Antibody Fv variants against a bacterial DUF1904 domain-containing protein

The target was a bacterial DUF1904 domain-containing protein with this sequence: MPFIRFKGFESDFLHGISPVISEEFARLAEVAPEKVKLESLQVEAITNSPLSVEIYMFARDQEKHDAIASMIHHILAERGFPHTHIFFVLLSPSLYYKEGLPLQSISSSSGR

The starting Fv, with VH and VL each numbered sequentially, was: VH: QITLKESGPTLVKPTQTLTLTCTVSGFSPTNQTDHWIRQPPGKALEWLGVIYHNGIIKYNAAFMSRLTITKDNSKNQVVLTMNNMDPVDTATYYCARDTSSIFKFEYWGQGTLVTVSS VL: DIQMTQSPSSLSASVGDRVTITCKASQDVYLFLAWYQQKPGKAPKLLIYDASKRHTGVPDRFSGSGYGTDFTFTISSLQPEDIATYFCQQALSPPLTFGQGTKLEIK

All structures and effects on binding described here were computed, and none was measured.

The first candidate combined VH Tyr52 to Asn with VH Ser100 to Leu, and it underperformed the starting design in silico. In CDR-H2, Tyr52 had rested against target Arg79 and Gly80 while hydrogen bonding to the backbone of Glu78. In CDR-H3, Ser100 had only grazed target Asp12 and Phe13. The candidate could not be placed reliably on the target, so although loss of the aromatic ring was a plausible cause, either replacement could have been responsible. The starting design remained the incumbent.

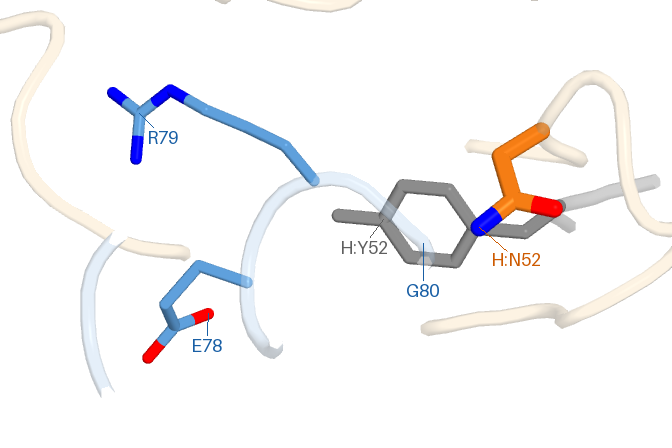
VH Tyr52 to Asn, with the old side chain in gray, the new one in orange, and target Glu78, Arg79 and Gly80 in blue. Dashes in these pictures mark polar contacts in a single prediction; the discussion ignores those that don't recur across predictions.

VH Phe103 to Leu outperformed the incumbent in silico and was carried forward. Both side chains lay against target Arg79 from CDR-H3, but with leucine a salt bridge also appeared between VH Lys58 and target Glu78. The smaller side chain may have suited the aliphatic stem of the arginine while letting the neighboring charges pair.

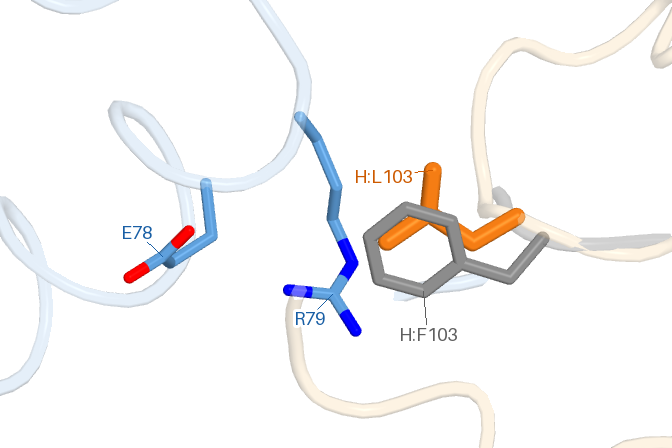
VH Phe103 to Leu beside target Glu78 and Arg79.

With VL Leu31 to Asn, the candidate was about level with the incumbent, which stayed in place. This CDR-L1 leucine had touched target Pro19 and Val20, whereas asparagine reached only Pro19. Nearby, VL Phe32 gained contact with target Ile17, and the framework residue VL Tyr67 moved its hydrogen bond from target Glu24 to Glu23. These small gains and losses apparently balanced.

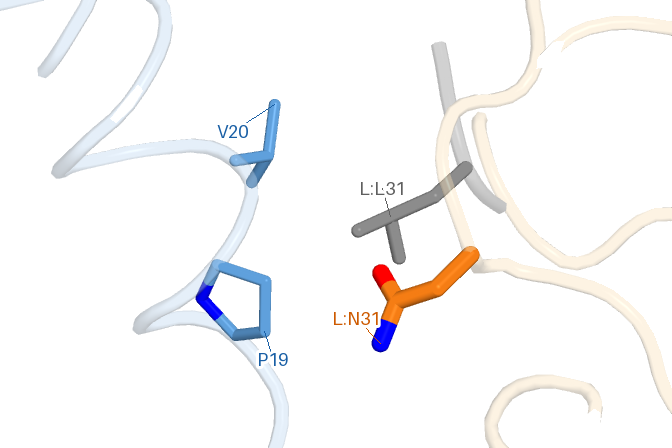
VL Leu31 to Asn with target Pro19 and Val20.

The neighboring replacement, VL Tyr30 to Ser, underperformed in silico and was set aside. Tyrosine had lain across Val20 and Glu24, a turn apart on a target helix. Serine formed a hydrogen bond to that glutamate but gave up the packing, which suggested that a polar contact was a poor exchange for the broad face of the ring.

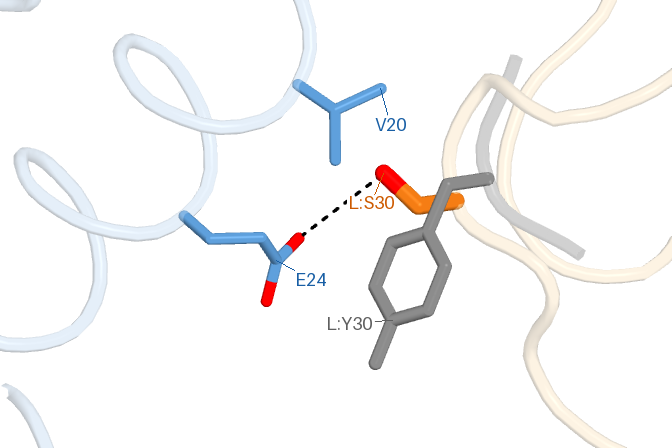
VL Tyr30 to Ser with target Val20 and Glu24.

A candidate pairing VH Tyr52 to Phe with VH Ile57 to Lys outperformed the incumbent in silico and succeeded it. Lacking the hydroxyl, Phe52 lost the hydrogen bond to the target Glu78 backbone, yet it still covered target Arg79 and Gly80. Position 57 had no lasting contact with the target before or after. Elsewhere, VH Lys58 settled against target Glu78, and VL Leu31 left target Pro19. The hydroxyl therefore seemed dispensable, although the gain could not be assigned to either replacement alone.

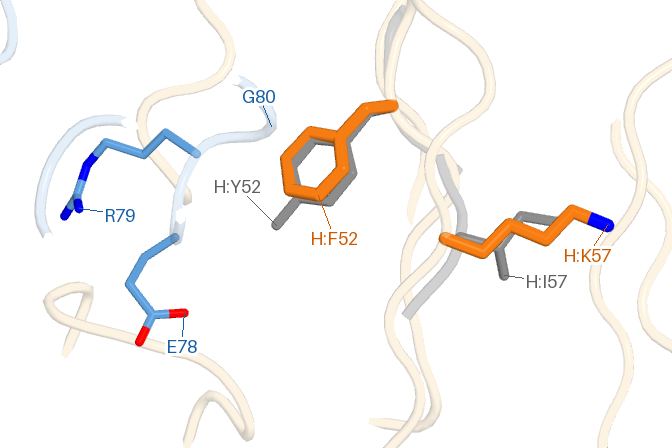
VH Tyr52 to Phe and VH Ile57 to Lys, with target Glu78, Arg79 and Gly80.

VH Phe52 to His together with VH Ile102 to Gly made little computed difference, and neither was kept. Histidine preserved the ring contact with target Arg79 and Gly80. Glycine gave up the contacts of isoleucine with target Phe13 and Gly16, while VH Ser101 came to rest on Phe13 and VH Lys58 lost its packing against target Glu78. That the isoleucine could be removed without a net penalty hinted that it contributed little, though the other changes might have compensated.

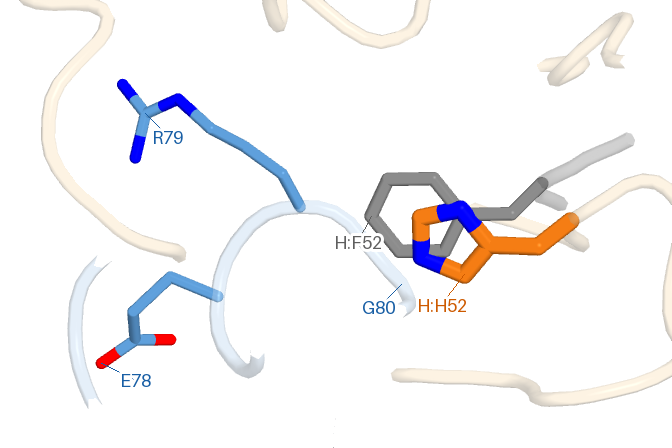
VH Phe52 to His near target Glu78, Arg79 and Gly80.

The next candidate carried VL Tyr30 to Lys and VL Leu31 to Lys, and it underperformed the incumbent in silico. Lys30 still lay along target Val20 and Glu24 and added a salt bridge to the glutamate. Lys31 only brushed target Pro19 and Val20, where leucine had sat firmly on the valine. The new charge pair, perhaps weakened by exposure to water, did not appear to repay the combined loss of the ring and the leucine.

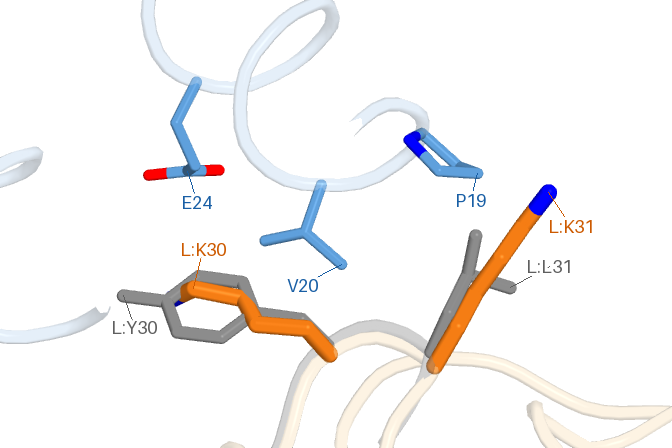
VL Tyr30 to Lys and VL Leu31 to Lys, with target Pro19, Val20 and Glu24.

VH Leu103 to Ile underperformed in silico, so leucine stayed. Isoleucine remained in contact with target Arg79, but VH Lys58 no longer packed against target Glu78. Because the two residues are isomers, shape was the likely cause: branching closer to the backbone may have altered how the loop sat against the target.

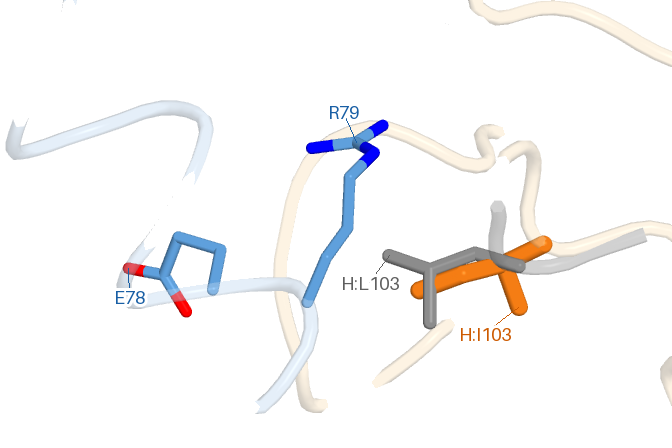
VH Leu103 to Ile beside target Glu78 and Arg79.

When VH Leu103 to Arg was combined with VL Tyr30 to Phe, the candidate underperformed by a wide margin in silico. The leucine had contacted target Arg79, and the tyrosine target Val20 and Glu24, but the new complex was too uncertain for its contacts to be read. Repulsion between the introduced arginine and target Arg79 was a reasonable explanation, although a cost from losing the tyrosine hydroxyl could not be excluded.

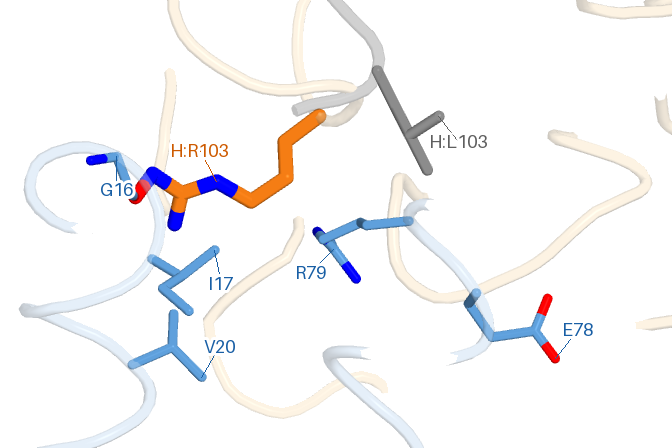
VH Leu103 to Arg with target Gly16, Ile17, Val20, Glu78 and Arg79.

VH His53 to Gln performed on a par with the incumbent and was not adopted. Histidine had leaned on Phe81 in a target loop, whereas glutamine found no consistent partner. Meanwhile, VL Leu31 regained contact with target Pro19. Either the histidine contact was of modest value or the gain elsewhere offset its loss.

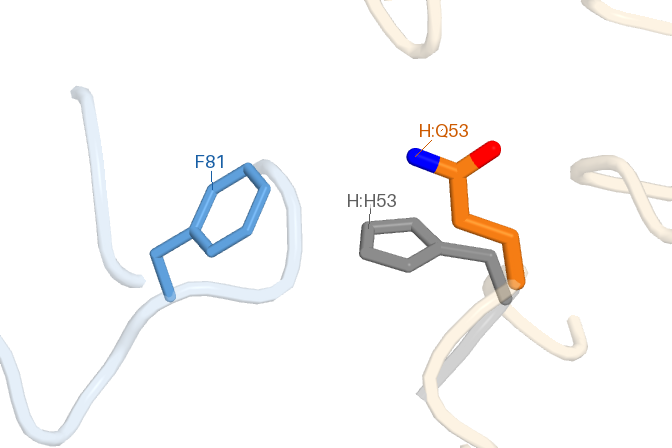
VH His53 to Gln with target Phe81.

The replacement VH Ile102 to Asn outperformed the incumbent by a wide margin in silico, and this candidate took its place. Isoleucine had offered only nonpolar contact to target Phe13 and Gly16. Asparagine stayed against Gly16 and hydrogen bonded to the backbone of Phe13, while VH Ser100 gained contact with target Asp12. A glycine leaves the nearby main chain of a helix unusually accessible, which probably explained why a short amide suited this patch better than a branched hydrocarbon.

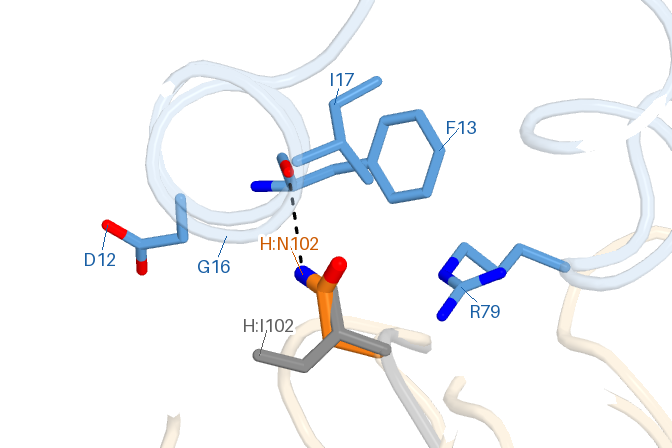
VH Ile102 to Asn with target Asp12, Phe13, Gly16, Ile17 and Arg79.

A candidate bearing VH Leu103 to Val and VL Leu92 to Val greatly underperformed in silico. The shortened VH side chain scarcely reached target Arg79. In CDR-L3, Val92 kept the hydrogen bond to that arginine, as could be expected of a bond made by the binder's main chain. VH Ser100 lost target Asp12, while VH Asn31 met target Glu10 and VL Tyr67 hydrogen bonded to target Glu24. Looser enclosure of the arginine may have outweighed these additions.

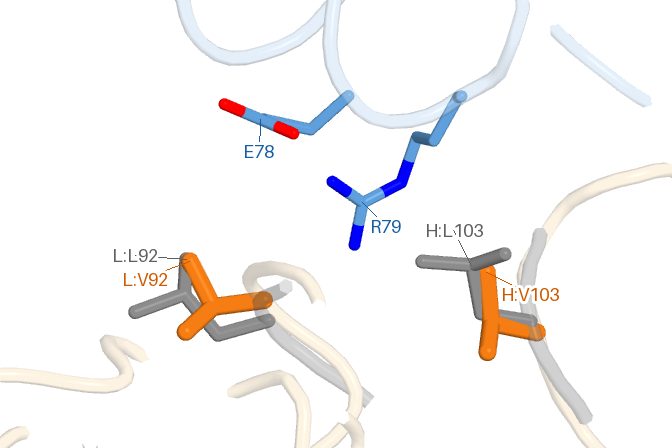
VL Leu92 to Val and VH Leu103 to Val, with target Glu78 and Arg79.

VH Phe52 to Lys, made together with VH Asn102 to Ser, underperformed heavily in silico. Lys52 held no stable contact where the ring had covered target Arg79 and Gly80. Ser102 lost the hydrogen bond to target Phe13 and merely skimmed Gly16 and Arg79. The Fv shifted, and although VL Phe32 picked up target Ile17, VH His53, Asn54 and Ile56 lost their respective contacts with target Phe81, Gly80 and Pro82. A positive charge near the target arginine may have dislodged CDR-H2, but its effect could not be separated from that of the serine.

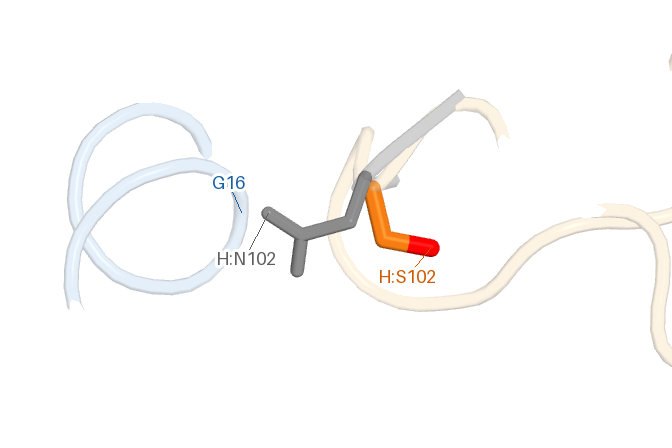
VH Asn102 to Ser near target Gly16, with the old binder laid onto the new pose.

Combining VL Phe32 to Pro with VL Pro94 to Arg left computed performance about unchanged, and the incumbent stood. Pro32 kept the contact with target Val20 but not that with Arg79. Where Pro94 had simply rested on target Glu78, Arg94 added a salt bridge to it and main-chain hydrogen bonds with target Ala77 and Glu78. VH Leu103 and VL Tyr67 also gained contacts. However, VH Lys58 lost its own salt bridge to Glu78, and VH His53 and Ser100 parted from target Phe81 and Asp12. The glutamate seemed to have exchanged partners for no net benefit.

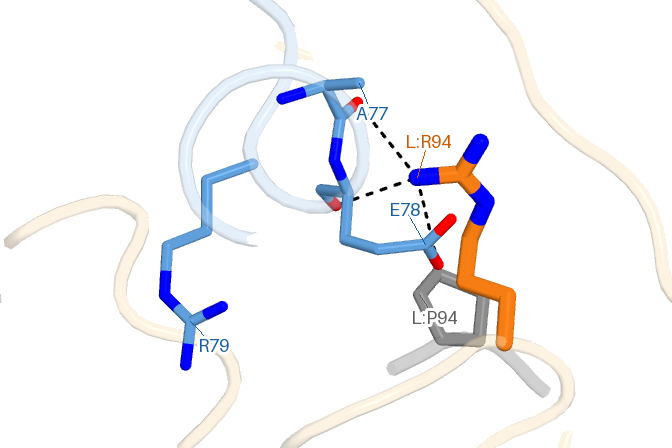
VL Pro94 to Arg with target Ala77, Glu78 and Arg79.

On its own, VH Leu103 to Val underperformed the incumbent in silico. Valine did reach target Arg79 here, but VH Ser100 lost its contact with target Asp12. As with isoleucine, branching next to the backbone appeared to fit less well than leucine. The penalty was smaller than when VL Leu92 to Val was also present, implying that the VL replacement had added to that loss.

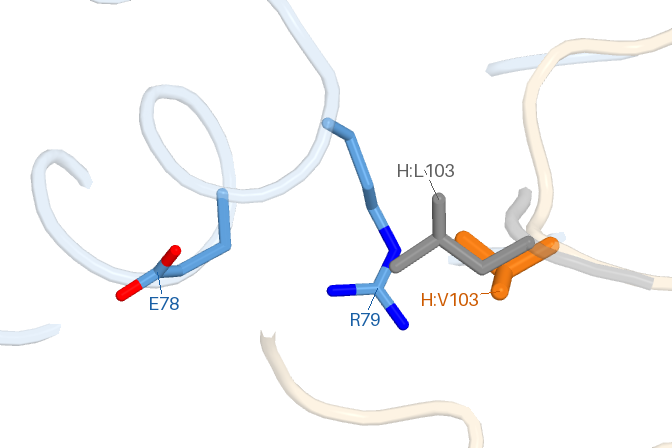
VH Leu103 to Val beside target Glu78 and Arg79.

A candidate with VH Ser101 to Gly and VL Leu31 to Asn outperformed the incumbent in silico, and both replacements were kept. Gly101, like serine, only grazed target Phe13 and Arg79. Asn31 gave up the leucine's packing against target Pro19 and Val20, retaining a faint touch on the valine. VL Tyr30 gained a hydrogen bond to target Glu24, and VH Ser100 lost target Asp12. The contacts did not clearly explain the gain. Since Asn31 had been neutral earlier, glycine may have eased the conformation of CDR-H3, but that earlier comparison was made in a different background.

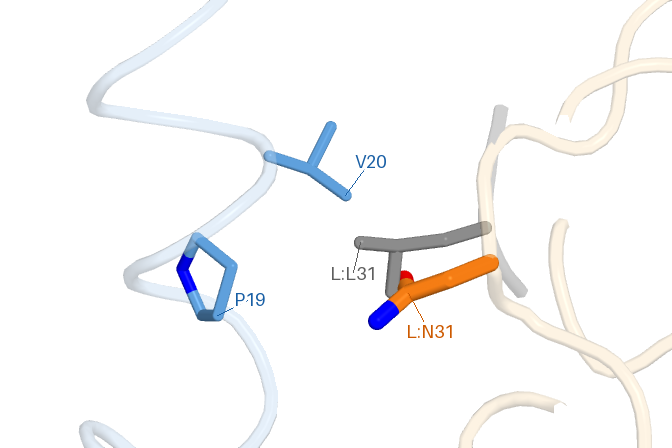
VL Leu31 to Asn with target Pro19 and Val20.

This candidate was the best overall. It far outperformed the starting design in silico, and its interface was predicted with confidence. It carried VH Tyr52 to Phe, Ile57 to Lys, Ser101 to Gly, Ile102 to Asn and Phe103 to Leu, together with VL Leu31 to Asn.

Its sequence was: VH: QITLKESGPTLVKPTQTLTLTCTVSGFSPTNQTDHWIRQPPGKALEWLGVIFHNGIKKYNAAFMSRLTITKDNSKNQVVLTMNNMDPVDTATYYCARDTSGNLKFEYWGQGTLVTVSS VL: DIQMTQSPSSLSASVGDRVTITCKASQDVYNFLAWYQQKPGKAPKLLIYDASKRHTGVPDRFSGSGYGTDFTFTISSLQPEDIATYFCQQALSPPLTFGQGTKLEIK

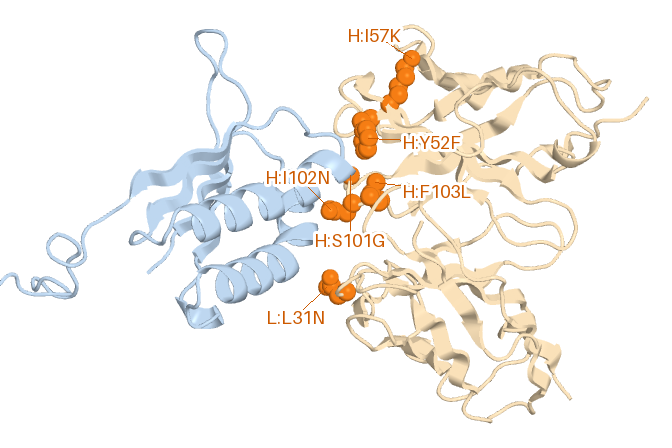
The whole final complex, with the target in pale blue, the binder in pale orange, and side chains that differ from the start as orange spheres.

Taken together, the predictions favored a binder that enclosed target Arg79 with uncharged groups: the side chains of VH Phe52, VH Leu103 and VL Phe32, and the main chain of VL Ala91 and Leu92. Leucine was preferred at VH 103 over phenylalanine, isoleucine and valine, and the better candidates kept a ring at VH 52, with no need for a hydroxyl. Around this center, VH Lys58 paired with target Glu78, while VH Asn54 and Ile56 held the target loop at Gly80 and Pro82. Along the target helix from Phe13 to Glu24, the predictions favored a short amide at VH 102 that could reach the backbone, which gave the clearest single gain, and tyrosine at VL 30 to cover target Val20 and Glu24. VH 53 and VL 31 were more tolerant.

The predictions argued against branching next to the backbone at VH 103 and against trading the ring at VL 30 for a small polar side chain. Positive charges at VH 52 or 103, beside target Arg79, also appeared best avoided, although each was seen only alongside another replacement. Added hydrogen bonds and salt bridges did not reliably improve predicted binding when they came at the cost of aromatic packing or an existing charge pair.